# Mutating a minibinder against SarZ

The target is the HTH-type transcriptional regulator SarZ from Sulfuracidifex metallicus.

Target sequence: METIEREILSKLSLFYMQVKRKLNSSELPEGLTITDFMVLNSLMNGKKTMVEISKEINATQSSITLSISKLEEKDIVKRIRYPSDRRITFVEITDKGKEVVSSCQNKLNVVLLECIGNLSHAEKRNLLEILKKLNC

Starting binder: MSSSEERRILAEAAEDIRFAKFLAKLALNQAKKNNDDDDDDDDDDDDDDEEEAFILLAIILLLIAVLITFQKLRRLRRRRS

The predicted pose of the binder on its target:
């Protein structure tokens, strides 16, 4: 049992938790939460039912319903029901919603860069080279 | 460990998996965009390479988080046997 390997995994896990906390506390556009952004991102490939969204992001249908209601009030998504089967409701992202996703992605990229901002340029380069050698 | 604590650990693991998948999608989308350009031959832009490094770093950290989450899940299963 190499102690250096355990320490590396421990430090990476801690860093992950710090990144996750910083992303969860970020002020996203339109007052969205990370869960809201995950819902929107799942819709970028086309409209989906509540069940499909819930499965894709591993969230309860009740939390998805709350998120969709908030996003609908902001005109970021819309609900679609088909006359042929009124029990099926699809959710589709709007053009405004696509712009919001892009803004959220940019904000999250900035947060990620801040998380390694204390590394020098040389250290970042070395880290990249090390990461390229990892093969699983 | 009680049944309610086991459910909490499973819920935390599910949340970590969901979050890790989401961050990996973001990182892969950014990396694909950077790769597609073109061209540069080179030189001047170290900053683009460093942004790519950060995105790849994010991908690997997400994979590690998934592995840690699976270790938590395997710990729960081991108690049943």
């Amino acid at each position: 049992m190499e102690t250096i390997e355990r320490e590396i995994l421990s430090k990476l896990s801690l860093f992950y938790m710090q990144v996750k906390r910083k992303l969860n506390s970020s002020e996203l556009p339109e007052g969205l939460t990370i869960t809201d952004f995950m819902v929107l991102n799942s819709l970028m490939n086309g409209k989906k039912t509540m069940v499909e969204i819930s499965k894709e992001i591993n969230a309860t249908q009740s939390s998805i319903t709350l998120s969709i209601s908030k996003l609908e009030e902001k005109d970021i998504v819309k609900r679609i029901r088909y006359p042929s089967d009124r029990r099926i409701t699809f959710v589709e992202i709007t053009d405004k919603g696509k712009e919001v996703v892009s803004s959220c992605q940019n904000k999250l990229n900035v947060v990620l860069l801040e998380c390694i901002g204390n590394l020098s340029h040389a250290e970042k380069r070395n880290l990249l080279e090390i990461l390229k050698k990892l093969n699983c | 460990m009680s049944s309610s604590e086991e459910r909490r650990i499973l819920a935390e693991a599910a949340e970590d998996i969901r979050f890790a998948k989401f961050l990996a999608k973001l990182a892969l989308n950014q990396a694909k965009k950077n790769n597609d350009d073109d061209d540069d031959d080179d030189d001047d832009d170290d900053d683009d390479d460093e942004e790519e490094a950060f995105i790849l770093l994010a991908i690997i950290l997400l994979l590690i988080a998934v592995l840690i989450t699976f270790q938590k899940l395997r710990r729960l299963r081991r108690r049943r046997s």

All structures and binding changes here come from a computational model that assesses predicted interfaces, and none is measured.

## 1. L26N + E50Q + F54Y

Predicted binding by the L26N + E50Q + F54Y variant resembles that of the starting binder, which remains the working design. The mutations make a leucine in the binder's first helix polar, while removing a charge and adding a ring hydroxyl in its second. Neither binder can be placed reliably on the target, so contacts cannot explain the result.

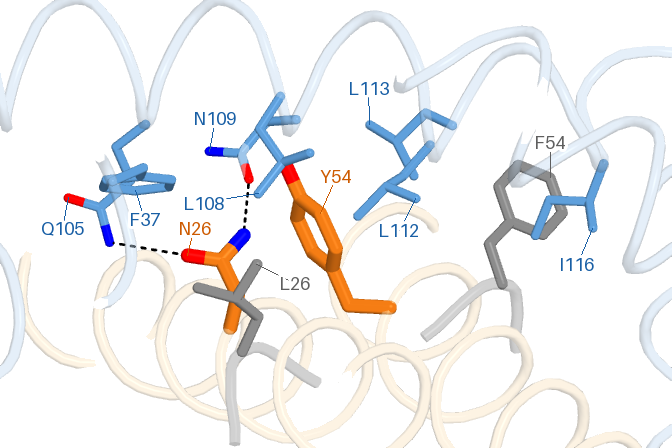
L26N and F54Y near target Q105, L108, N109 and L113, with old side chains gray, new ones orange and target residues blue. These views use one predicted model apiece and draw its polar contacts as dashes; some don't hold up in repeat predictions, and the text doesn't count them.

## 2. E51I

With E51I, binding is expected to stay level with the working design. Trading an acid for a branched hydrocarbon in the second helix leaves the binder's placement uncertain, and the mutation is dropped.

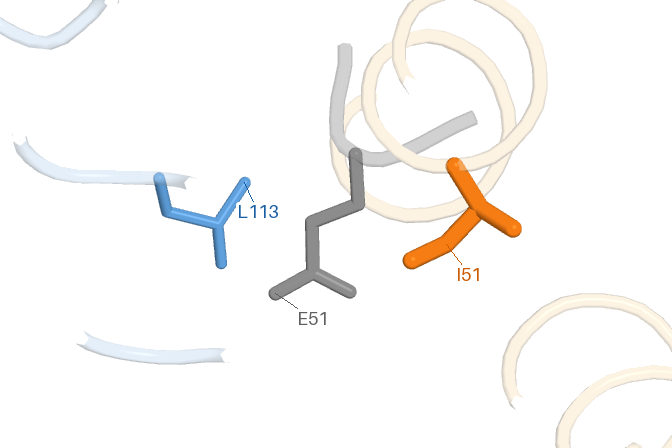
E51I beside target L113.

## 3. I64Y

Carrying I64Y, the binder is predicted to attach about as firmly as before. A larger, aromatic side chain at this second-helix position brings no well-defined interface, so I64 stays.

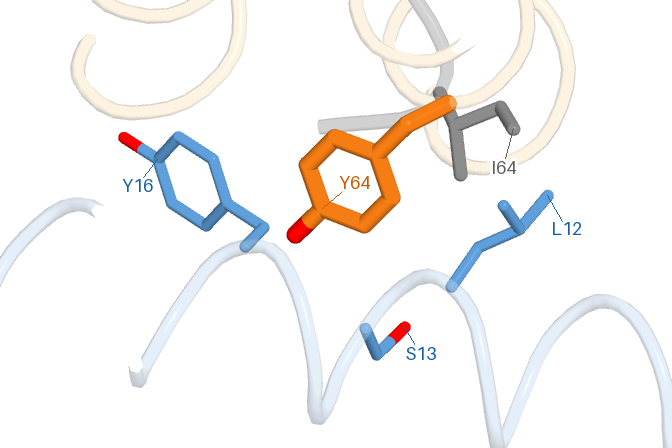
I64Y with target L12, S13 and Y16.

## 4. L61Q

In the L61Q variant, modelled recognition of the target is essentially unchanged. Glutamine puts a neutral amide in place of a hydrophobic side chain in the second helix. There are no dependable contacts to compare, and it is not adopted.

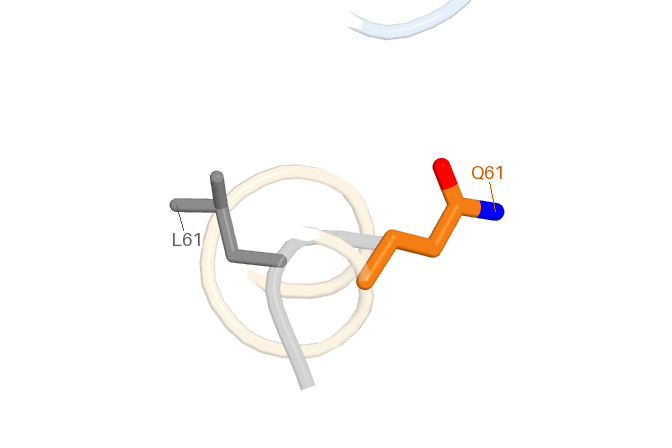
L61Q, with the earlier binder superimposed on the variant's pose and no target residue near enough to draw.

## 5. F54L + A58E + A65E

The F54L + A58E + A65E variant is computed to bind less tightly than the working design and is discarded. The second helix loses an aromatic ring and gains two acids. Extra negative charge may be costly in an already acidic binder, but the docking is uncertain and the effects cannot be separated.

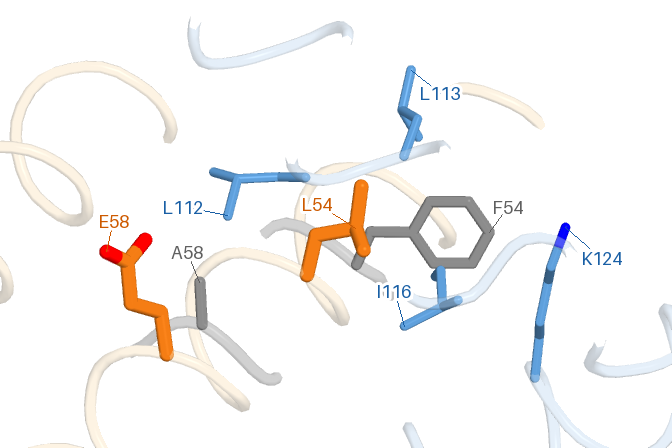
F54L and A58E with target L112, L113, I116 and K124.

## 6. F19P

The model suggests that F19P leaves affinity lower than before, so the binder keeps F19. Proline removes an aromatic surface and lacks the backbone NH needed for helical hydrogen bonding. It may disturb the first helix, although no trustworthy contacts support that inference.

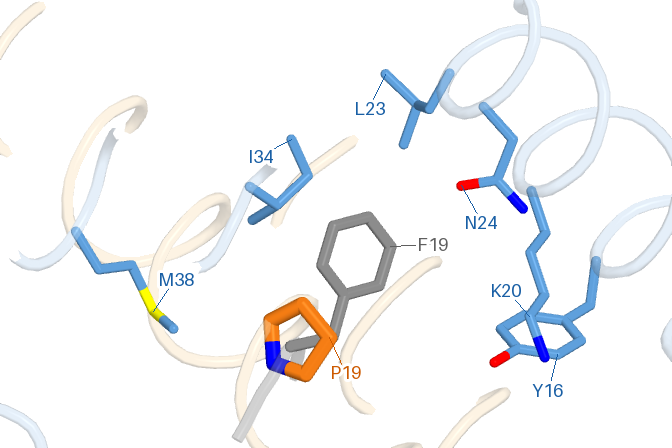
F19P among target Y16, K20, L23 and I34.

## 7. L56F

Predicted binding with L56F is similar to that of the working design. This second-helix position stays hydrophobic while growing bulkier, and the binding arrangement remains unresolved. Leucine is retained.

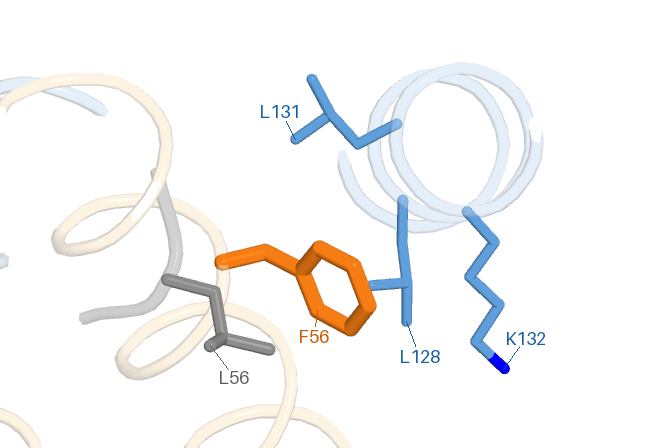
L56F with target L128, L131 and K132.

## 8. F54Y

With F54Y alone, binding is expected to hold level, and the mutation is set aside. As in step 1, the added hydroxyl brings neither an evident benefit nor a settled position on the target.

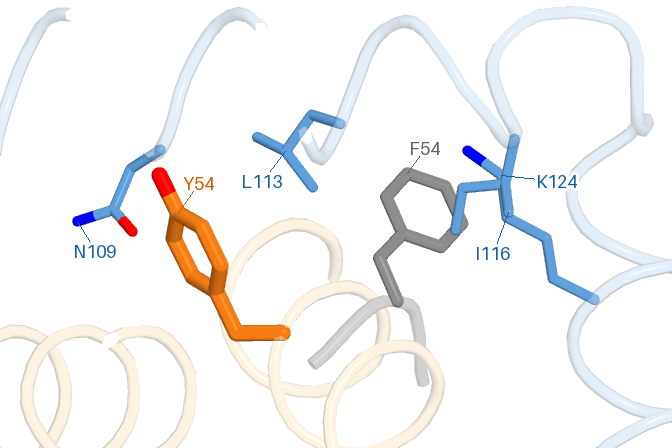
F54Y near target N109, L113, I116 and K124.

## 9. F54S

Carrying F54S, the binder is predicted to attach with much the same firmness, and F54 stays. The interface is still undefined, but losing the ring appears to cost little. That makes the added glutamates the likelier cause of the decline in step 5.

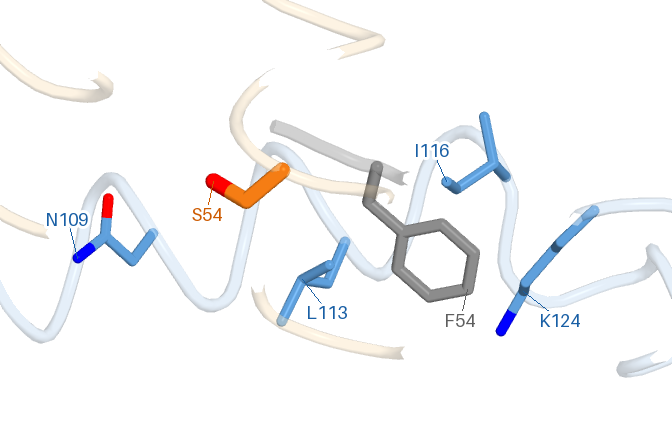
F54S near target N109, L113, I116 and K124.

## 10. F22H + I60M + A65I

In the F22H + I60M + A65I variant, predicted recognition is poorer, and none of the three is kept. The first helix receives a more polar ring, and the second a flexible methionine and a bulky isoleucine. Without reliable contacts, the cause stays open.

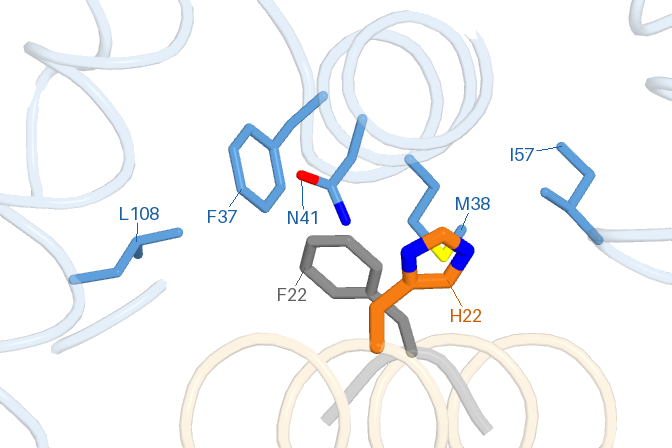
F22H with target F37, M38, N41, I57 and L108.

## 11. L61K

The L61K variant is modelled as binding less tightly than the working design and is rejected. Neither has a dependable docking geometry. Since neutral glutamine is tolerated here in step 4, lysine's positive charge is a more plausible cause than the loss of leucine itself.

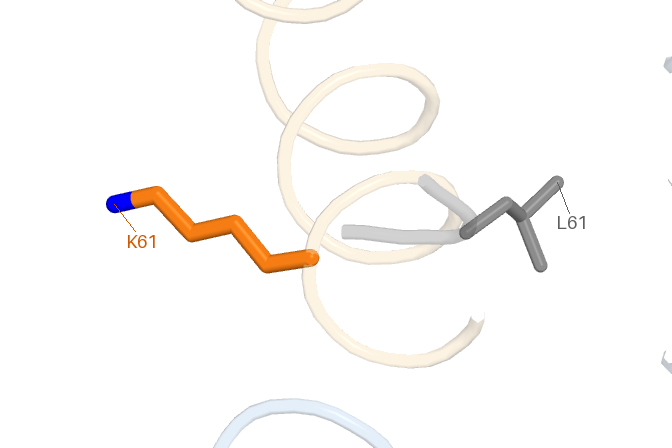
L61K, with the earlier binder overlaid on the variant's pose and no target residue within drawing range.

## 12. I64S

The model suggests that I64S leaves affinity higher than before, and this variant becomes the working design. The binder, previously hard to place, now takes a defined position. Its S64 hydrogen-bonds to the backbone of target L12 and rests against target Y16.

Tyrosine also offers a hydroxyl, yet makes little difference in step 3. Size therefore probably matters: serine may let the second helix approach closely while holding a polar group within reach of the target backbone.

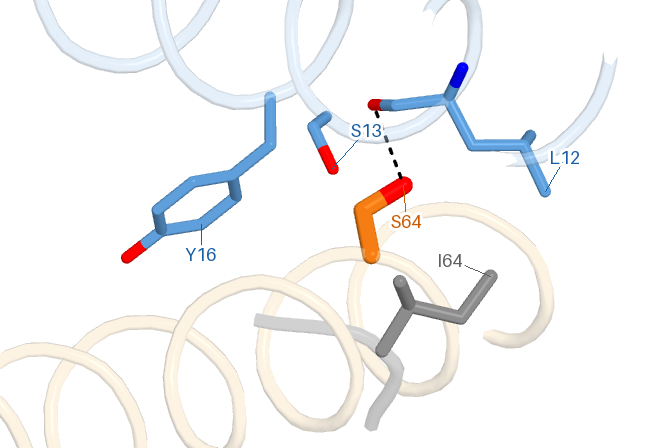
I64S with target L12, S13 and Y16.

## 13. E52R + L56F + L61A

Predicted binding by the E52R + L56F + L61A variant trails that of the working design, so these second-helix mutations are dropped. Beforehand, binder E52 forms a salt bridge with target R125, binder L56 lies against target K124, L127 and L128, and binder L61 meets target V19. Afterwards, the binder can no longer be positioned with confidence.

Arginine would bring like charges together, alanine would remove hydrophobic surface, and phenylalanine might crowd its neighbours. Any could contribute. L56F is neutral in step 7, but in a binder with no defined interface to disrupt.

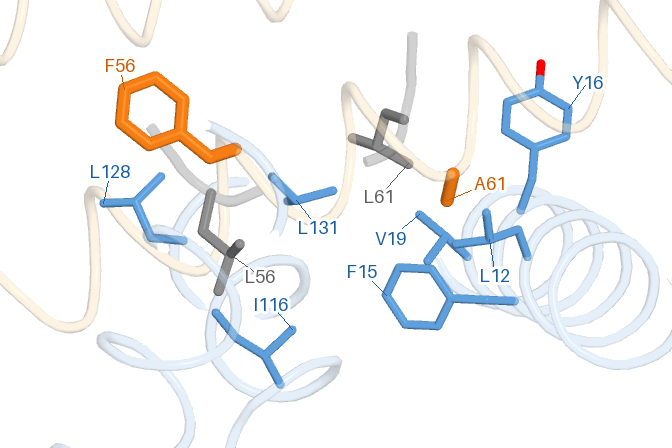
L56F and L61A, overlaid on the earlier design's pose, with target F15, V19, L128 and L131.

## 14. L67V

With L67V, binding is expected to increase, and the mutation joins I64S in the working design. Leucine at this second-helix position touches target L9 and L12, whereas valine touches only L9. Elsewhere, binder S64 gains packing against target L12, and binder A20 reaches target Y16. The shorter side chain may let the helices settle closer while still presenting hydrocarbon to a leucine-rich surface.

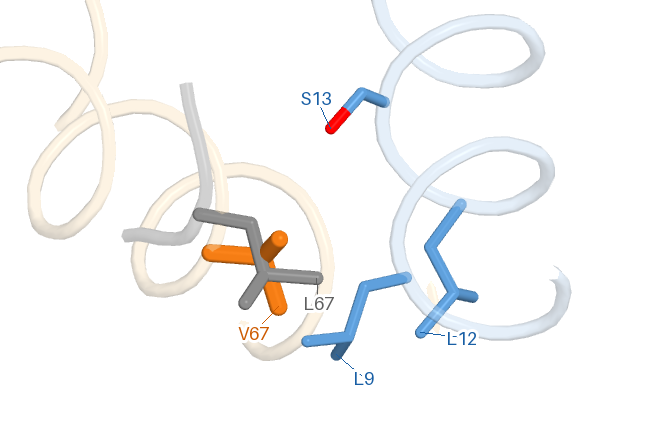
L67V beside target L9, L12 and S13.

## 15. L26N

Carrying L26N, the binder is predicted to hold on about as firmly, and the working design is unchanged. In the first helix, L26 lies against target Q105 and L108. Asparagine keeps the L108 contact, gives up Q105 and hydrogen-bonds to target N109.

Binder L23 also gains target L108, but binder A20 and A65 lose target Y16, and binder L63 loses target L12. These gains and losses seem to cancel.

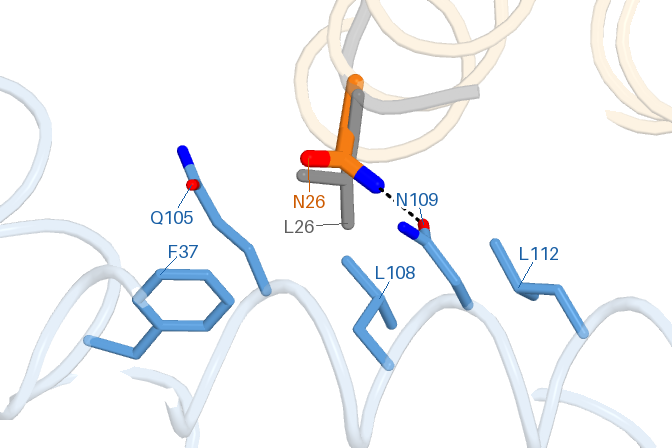
L26N with target Q105, L108 and N109.

## 16. D49K

In the D49K variant, modelled recognition is intact but no better, so D49 stays. This second-helix aspartate both touches and hydrogen-bonds to target H121. Lysine keeps the contact without the bond, and binder L63 loses target L12. Tolerance of a charge reversal suggests that this hydrogen bond contributes little.

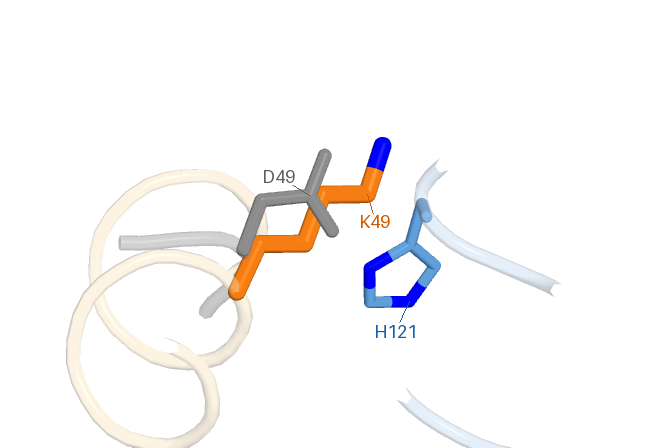
D49K beside target H121.

## 17. L26N + I59R + L61I

The L26N + I59R + L61I variant is predicted to bind more tightly and becomes the working design. Binder N26 stays against target L108 and now hydrogen-bonds to target Q105, which leucine could only touch. Binder R59 keeps isoleucine's contact with target L131, plausibly through the hydrocarbon part of its side chain. Binder I61 gives up leucine's contact with target V19 and only grazes F15, Y16 and L112.

Binder L23, I55 and I60 gain packing against target L108, L128 and L12, respectively, while binder A20 loses target Y16 and binder E50 loses target L113. A better overall hydrophobic fit may explain the gain. No mutation can take sole credit, although step 15 suggests that L26N is insufficient alone.

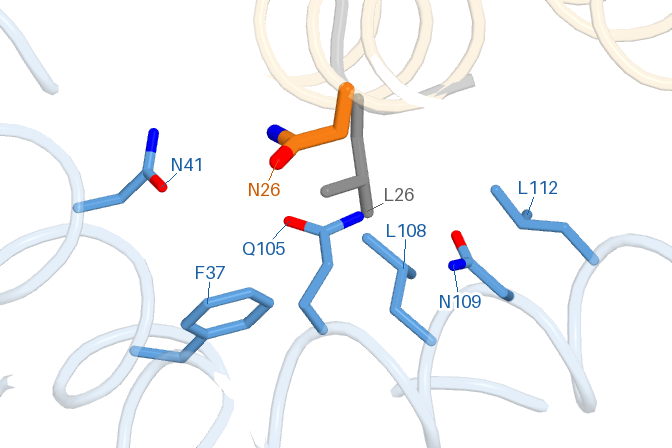
L26N with target F37, Q105, L108 and N109.

## What SarZ wants from a binder

The best design overall carries L26N + I59R + L61I + I64S + L67V. Its predicted binding is far better than that of the starting binder, and its interface is modelled with confidence.

Final binder: MSSSEERRILAEAAEDIRFAKFLAKNALNQAKKNNDDDDDDDDDDDDDDEEEAFILLARIILLSAVVITFQKLRRLRRRRS

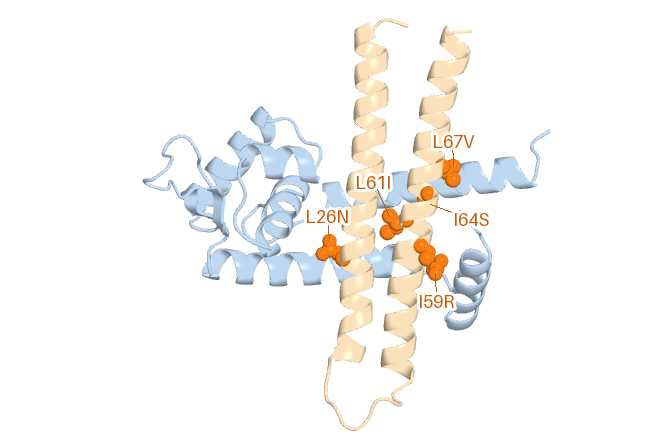
The whole final complex, with the target pale blue, the binder pale orange and side chains that differ from the start as orange spheres.

The predictions favor a largely hydrophobic second helix with compact side chains beside target L9, L12 and Y16. Serine at binder position 64, bonded to the target backbone, and valine at 67 have the clearest support, since each helps as a single mutation. Around them, binder I60, L63, A65 and I68 cover target L12, F15, Y16 and M17. Binder F54 and L57 meet the patch around target L113, while binder I55, L56 and R59 cover the stretch from target K124 to L131.

On the first helix, the modelled interface uses aromatic rings: binder F19 against target K20, L23 and I34, and binder F22 against target F37, M38 and N41. Binder acids D16 and E52 pair with target K20 and R125, and binder amides N26, Q30 and Q71 hydrogen-bond to target Q105, N109 and S13. Most of these contacts are not tested individually.

The predictions disfavor proline at binder position 19 and lysine at 61, and prefer serine to bulky isoleucine or tyrosine at 64. More tentatively, because the evidence comes from combined mutations, they argue against adding acids at 58 and 65 or reversing the charge at 52.